The target is a nodulation protein from Hyphomicrobiales: MGEDANAAIRRFPDRSRAISDLFARDEGFRDMCTDFATAEAELQRWRASEDPRRERRIDEYLVLVEDLAVEIANTLDATSFAPFSK

Starting antibody Fv, with heavy (HC) and light (LC) chains each numbered sequentially: VH: EVQLVESGGGLVQPGGSLRLSCAASGFKFPSHMMNWVRQAPGKGLEWVGEILGARSEYTTHYAESVKGRFTISRDDSKNSLYLQMNSLKTEDTAVYYCARQMPFPFIKLRSDFSMDPWGQGTTVTVSS VL: DIVMTQTPLSLSVTPGQPASISCKSSQSLTFSSDIDLLNWVLQKPGQSPQRLIYEVSYRFSGVPDRFSGSGSGTDFTLKISRVEAEDVGVYYCMQSDDYLTFGQGTKLEIK

Predicted complex (target, then binder):
Amino acid sequence: MGEDANAAIRRFPDRSRAISDLFARDEGFRDMCTDFATAEAELQRWRASEDPRRERRIDEYLVLVEDLAVEIANTLDATSFAPFSK
Amino acid sequence: EVQLVESGGGLVQPGGSLRLSCAASGFKFPSHMMNWVRQAPGKGLEWVGEILGARSEYTTHYAESVKGRFTISRDDSKNSLYLQMNSLKTEDTAVYYCARQMPFPFIKLRSDFSMDPWGQGTTVTVSS
Amino acid sequence: DIVMTQTPLSLSVTPGQPASISCKSSQSLTFSSDIDLLNWVLQKPGQSPQRLIYEVSYRFSGVPDRFSGSGSGTDFTLKISRVEAEDVGVYYCMQSDDYLTFGQGTKLEIK
């Protein structure tokens, strides 16, 4: 369930209106924000873990979190311009 | 499209050295951990080692069979992964593959890309 | 290190008949209650390995639905409901939980 854009808003606070607007009307963007929130939550869970695999998992989720942040930013940039800006 | 292309294989004598390369495209190479895997003729697949990304200070880990003889490195500016093989033995004869394995449970948009397509590999032959 | 053990190591099957390959790990591969980090790879004769199944039961794009995976914890199975000539090759299970380790391989041949 893609019910939380707050992780994206915390990461991009100066873009909160654009995130909220796109979240409301675009299913793909809702999925992207949900995955970002999930990835951050998993990263924090592994950081707090004593599991011997924690270092590997932290590295994996750091990559994922940054990739998703870039996708969110790019999506916001694309929708902030006129349809024929490029 | 993710592509991993191995190169640098060849014939070398026991005790010699060889450096393999892996050219990566279709993803953000600097962010990802990478692996080397090999397959001796007529044998199964064997993990060789890994190198983490810049965020983890390029930490490396190796299979016991190659520790101390092989060194994994990367050049993120060239999207390239390297395997320096020293003190080569006949048992190191194999096809060498680079690989990226990224398990992301609970992630909707990436659940079916936990393993990249395999390349053709590069052949190393160690013989007298 | 996680050790992966496959049985059988060789399997000869009449076309159209089912096949089953077992893979056992020395440690649980469970990431969460519903997710185990166990994969299957096929290497056809003369070819590089190709990805087949991830997370126990999920087929990669282009993999026929006659391939199915099951299991949890330390015990996993790959099944082919009806073996075809193109299915010949060596099947490897691979864990991706702690580094990467492979089973010994199961060679599938047509009888």
């Amino acid at each position: 369930m893609g019910e939380d854009a707050n992780a994206a808003i915390r990461r991009f606070p100066d873009r909160s209106r654009a995130i909220s607007d796109l979240f409301a009307r675009d299913e793909g963007f809702r999925d992207m924000c949900t995955d970002f929130a999930t990835a951050e939550a998993e990263l924090q869970r592994w950081r707090a873990s004593e599991d011997p695999r924690r270092e590997r998992r932290i590295d994996e989720y750091l990559v994922l979190v940054e990739d998703l942040a870039v996708e969110i930013a790019n999506t916001l940039d694309a929708t902030s311009f006129a349809p024929f800006s490029k | 499209e993710v592509q991993l292309v191995e190169s640098g294989g060849g014939l070398v004598q026991p005790g010699g050295s060889l450096r393999l390369s892996c050219a990566a495209s279709g993803f953000k190479f600097p962010s990802h951990m990478m692996n080397w895997v090999r397959q001796a003729p007529g044998k199964g697949l064997e993990w060789v080692g890994e190198i983490l990304g810049a965020r983890s200070e390029y930490t490396t880990h190796y299979a016991e069979s190659v520790k101390g003889r092989f060194t994994i490195s990367r050049d993120d500016s060239k999207n390239s992964l390297y395997l320096q093989m020293n003190s080569l033995k006949t048992e190191d004869t194999a096809v060498y593959y680079c690989a990226r394995q990224m398990p992301f449970p609970f992630i909707k948009l990436r659940s079916d890309f936990s393993m990249d397509p395999w390349g053709q590999g590069t052949t190393v032959t160690v013989s007298s | 290190d996680i050790v992966m053990t496959q049985t059988p190591l060789s399997l000869s099957v009449t076309p159209g008949q089912p096949a089953s390959i077992s893979c056992k790990s020395s440690q649980s591969l469970t990431f969460s209650s519903d997710i185990d980090l166990l994969n299957w790879v096929l290497q056809k004769p003369g070819q590089s390995p190709q990805r087949l199944i991830y997370e126990v039961s999920y087929r990669f794009s282009g993999v026929p639905d006659r391939f199915s995976g099951s299991g949890s914890g330390t015990d996993f199975t790959l099944k082919i409901s009806r073996v075809e000539a193109e299915d010949v090759g060596v099947y490897y299970c691979m864990q991706s939980d702690d580094y990467l380790t492979f089973g010994q391989g199961t060679k599938l041949e047509i009888k």

All structures and binding outcomes here are predictions, with no experimental measurements behind them.

The first mutant carries LC L37T. The starting design, the initial reference, has no reliable pose from which to read contacts. Per the model, the edit probably leaves recognition of the target unchanged. The mutant cannot be placed reliably either, and leucine stays.

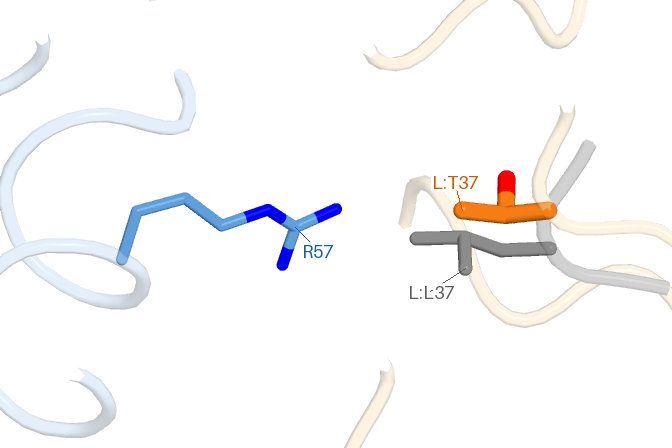
LC L37T beside target R57, with the old side chain in gray, the new one in orange and the target residue in blue. Each close-up shows one of several predicted models, with close polar atoms joined by dashes; the text follows the consensus of the predictions, so the two can differ.

HC F106R alters CDR-H3, again with no known prior contacts. Predicted affinity improves over the reference, and the edit is kept. A pose now emerges, but HC R106 only grazes target D35 and T38, which does little to explain the gain.

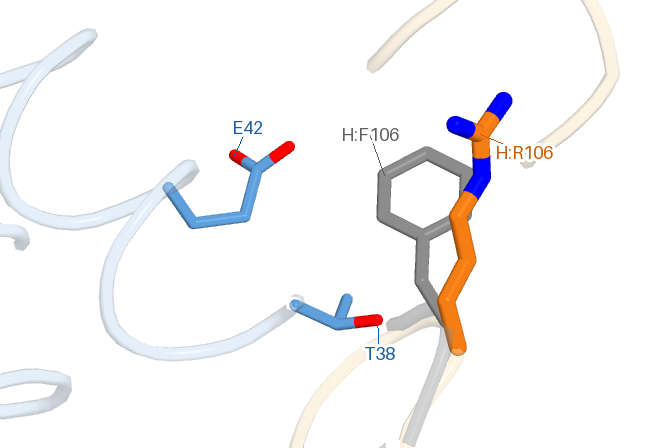
HC F106R with target T38 and E42.

HC K28T, HC Q101N, HC L109R and LC F31D come together. HC K28 brushes target D67 and V70, and HC Q101 brushes target E60. HC L109 rests on target D31 and M32 with a backbone hydrogen bond to D35, while LC F31 lies against target W46 and R57. This mutant is computed to be worse than the reference and is dropped. HC R109 and LC D31 form salt bridges to target E71 and R57, respectively, while HC T28 has no steady contact. These contacts do not explain the decline.

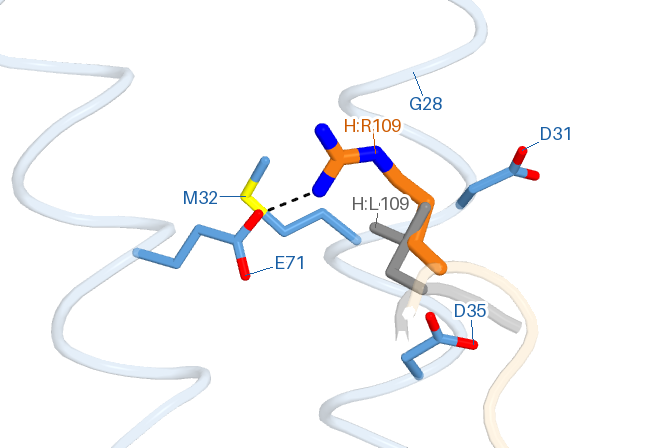
HC L109R with target D31, M32, D35 and E71.

The next mutant combines HC S56T, HC I107K, HC L109Y and LC F31D. HC S56 touches target D59, HC I107 touches target D35, T38, A39 and L64, and the other two sit as just described. Predicted affinity goes up, and all four edits enter the reference. The pose shifts: HC T56 meets target E55, HC K107 makes a backbone hydrogen bond to target D35, HC Y109 keeps the leucine's contacts, and LC D31 pairs with target R57. The new fit may be responsible, but no single edit can be credited.

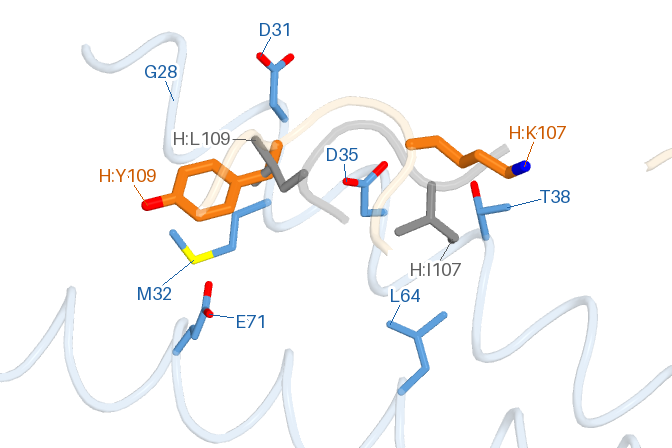
HC L109Y and HC I107K with target D31, M32, D35, T38 and L64.

HC S31R replaces a CDR-H1 serine that scarcely reaches target V63. Per the model, recognition probably stays as it was. The arginine lies against target E66, apparently a peripheral contact of little value, and is not retained.

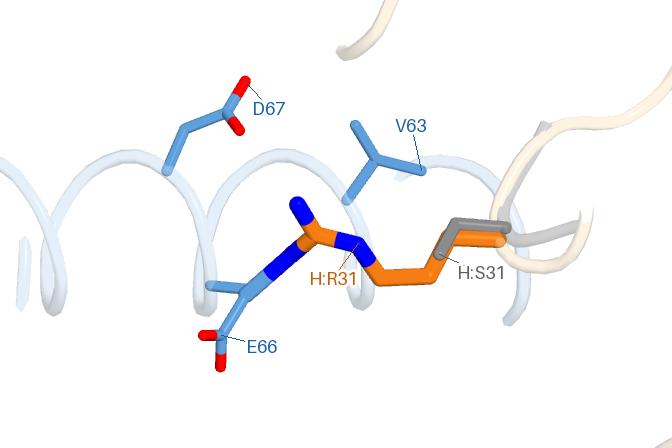
HC S31R with target V63, E66 and D67.

HC S31D changes the same serine, alongside HC L52H, HC F104Y and LC D31T. HC L52 rests on target E55 and R56, and HC F104 on target R57, E60 and Y61; LC D31 touches target W46 and pairs with R57. Predicted affinity declines steeply from the reference, which stands. No reliable pose remains. Losing the salt bridge or crowding the phenylalanine's site could contribute, but the cause is unresolved.

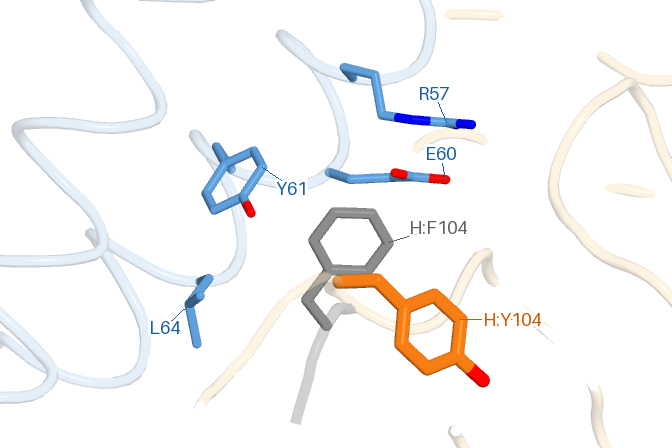
HC F104Y with target R57, E60, Y61 and L64.

LC D97Q neutralizes a CDR-L3 aspartate that forms salt bridges with target R53 and R57. Mutant and reference are computed to be about equivalent, so aspartate stays. Glutamine hydrogen-bonds to both arginines, suggesting that a neutral polar group can stand in for the charge here.

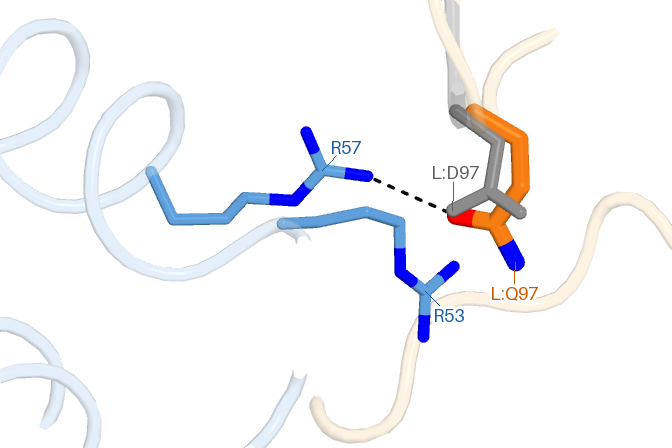
LC D97Q with target R53 and R57.

HC F104G and HC R106S are combined with LC S33T and LC L37I. HC F104 covers target R57, E60 and Y61, while HC R106 now lies along target L64 and L68 and pairs with E71. LC S33 hydrogen-bonds to target E42 and W46, and LC L37 grazes target R57. Predicted affinity goes down, and the edits are discarded. HC G104 makes only a backbone hydrogen bond with target E60, HC S106 lacks the salt bridge, and LC T33 loses the serine's hydrogen bonds. Any of these losses could matter.

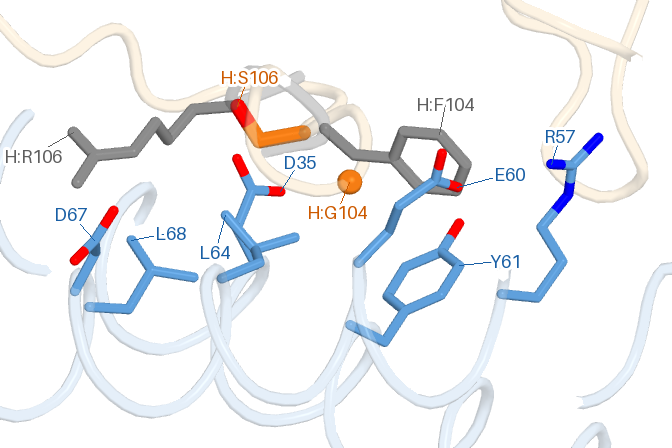
HC R106S and HC F104G with target D35, R57, E60, Y61, L64 and L68.

HC R106L alone replaces the arginine spanning target L64, L68 and E71. Per the model, this probably impairs recognition, so arginine stays. Leucine reaches only target L64, and HC K107 loses its backbone bond to target D35. With phenylalanine also less favored earlier, the site seems to want reach and positive charge beyond simple hydrophobic bulk.

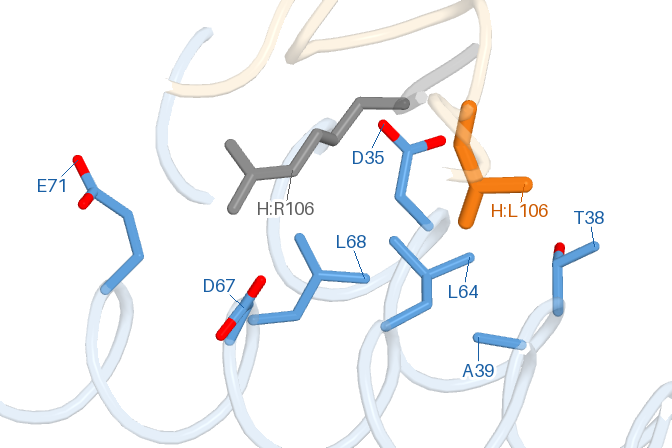
HC R106L with target D35, L64, L68 and E71.

HC M33H changes a CDR-H1 methionine lying against target R56. Modelled affinity declines from the reference, and the edit is dropped. Histidine adds a hydrogen bond to target D59, but HC E50 loses its packing against target R56, and HC L52 against target E55 and R56. The disturbance probably outweighs the new bond.

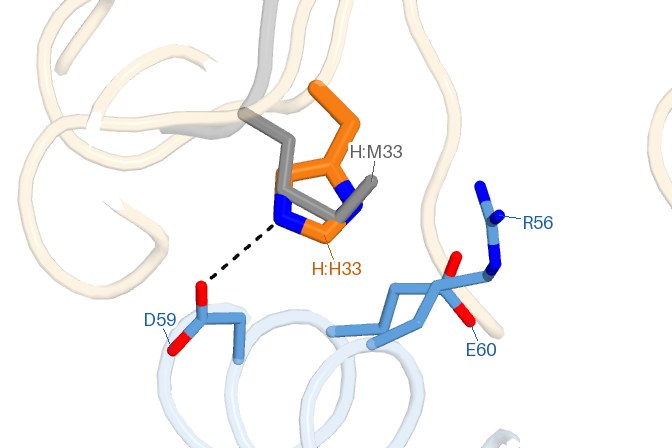
HC M33H with target R56, D59 and E60.

HC G53S adds a side chain where the CDR-H2 backbone hydrogen-bonds to target D59. The mutant is computed to bind better and becomes the reference. Serine keeps that bond and also engages target D59 through its hydroxyl, which likely reinforces an existing contact without displacing neighbors.

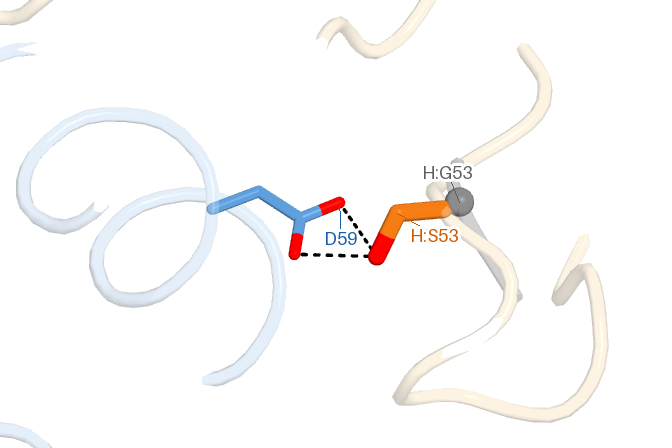
HC G53S with target D59.

HC S53R, HC P103Y, HC F104D and LC S32W follow. HC S53 bonds to target D59, HC P103 touches target V63, HC F104 covers target R57, E60 and Y61, and LC S32 hydrogen-bonds to target R45. Predicted affinity falls sharply, and none is kept. The mutant cannot be placed with confidence. Three bulkier side chains and an acid near target E60 are plausible causes.

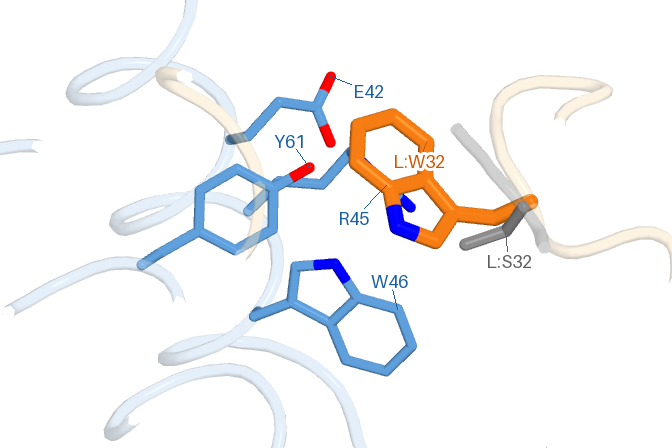
LC S32W, laid onto the reference pose, with target E42, R45, W46 and Y61.

Another mutant joins HC L52R, HC Q101R, HC F104L and LC L37Y. HC L52 touches target E55 and R56, HC Q101 hydrogen-bonds to target E60, HC F104 sits as before, and LC L37 brushes target R57. Per the model, recognition is probably severely impaired, and the reference stands. HC R101 pairs with target E60, but both new arginines approach target R56, and HC R101 also nears target R57. HC L104 no longer reaches target R57, and HC S53 releases target D59. Charge repulsion is a likely contributor.

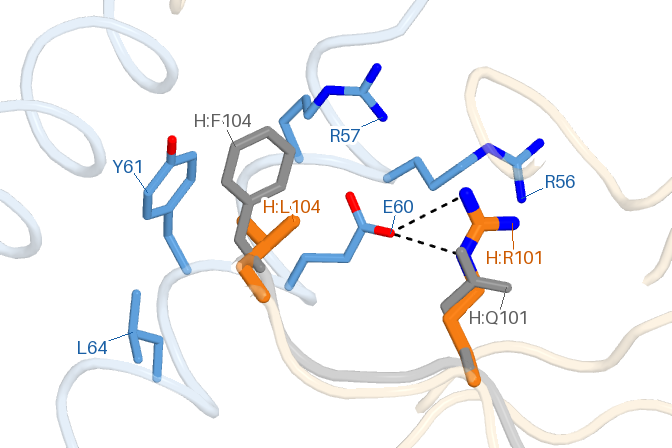
HC F104L and HC Q101R with target R56, R57, E60 and Y61.

HC K108S and HC S111H accompany LC S33D and LC Y99L. HC K108 lies on target D31 and T34 with a backbone bond to D35, and HC S111 grazes target E71. LC S33 now hydrogen-bonds to target E42, R45 and Y61, while LC Y99 rests on target R56. Expected affinity shows a large decline from the reference, and the set is dropped. LC D33 loses those hydrogen bonds and sits by target E42, LC L99 hardly reaches target R56, and HC S108 contacts only target D35. Repulsion between the acids and thinner packing may both count.

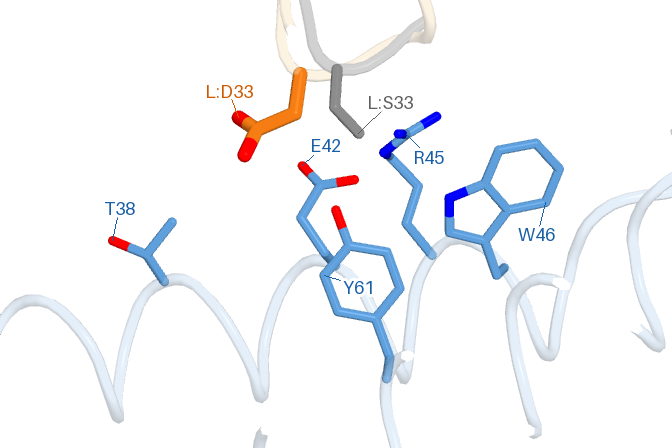
LC S33D with target E42, R45, W46 and Y61.

HC L52D, HC F104L, HC K108H and LC D31I are made together. The three HC residues start with the contacts given above, and LC D31 pairs with target R57. Computed binding is worse than for the reference, which is retained. HC D52 approaches the like-charged target D59, from which HC S53 detaches. HC L104 and LC I31 both lose target R57. New hydrogen bonds, including one from HC H108 to target D35, apparently do not compensate.

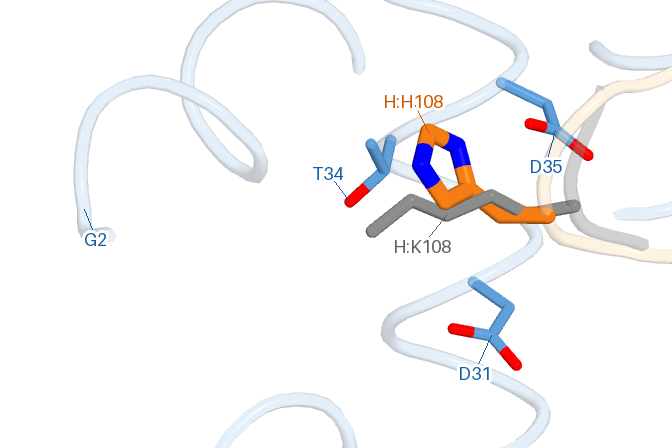
HC K108H with target D31, T34 and D35.

The best design carries HC G53S, HC S56T, HC F106R, HC I107K, HC L109Y and LC F31D. It has a confidently modelled interface and is predicted to bind far better than the start: VH: EVQLVESGGGLVQPGGSLRLSCAASGFKFPSHMMNWVRQAPGKGLEWVGEILSARTEYTTHYAESVKGRFTISRDDSKNSLYLQMNSLKTEDTAVYYCARQMPFPRKKYRSDFSMDPWGQGTTVTVSS VL: DIVMTQTPLSLSVTPGQPASISCKSSQSLTDSSDIDLLNWVLQKPGQSPQRLIYEVSYRFSGVPDRFSGSGSGTDFTLKISRVEAEDVGVYYCMQSDDYLTFGQGTKLEIK

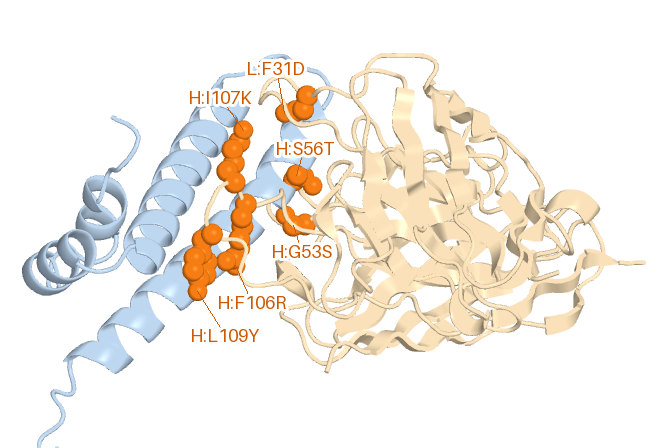
The final complex, with the target in pale blue, the binder in pale orange and side chains that differ from the start as orange spheres.

The predictions favor a binder that matches this helical surface's alternating charges. Target R53, R56 and R57 are met by acids at HC 50 and LC 31, 97 and 98, although glutamine also serves at LC 97. Target E55 and D59 take arginine at HC 55, and target E71 takes arginine at HC 106. Small hydroxyl groups suit HC 53, facing target D59, and LC 32 and 33, near target E42 and R45. Packing comes from HC M33, HC L52, HC F104, HC K108, HC Y109 and LC Y99.

Single edits support HC M33, HC S53 and HC R106; the other preferences rest on contacts and combined mutants. The predictions disfavor added positive charge beside target R56 and R57, acids beside target E42 or D59, smaller side chains at HC 104 or 106, and new hydrogen bonds made at the expense of neighboring packing.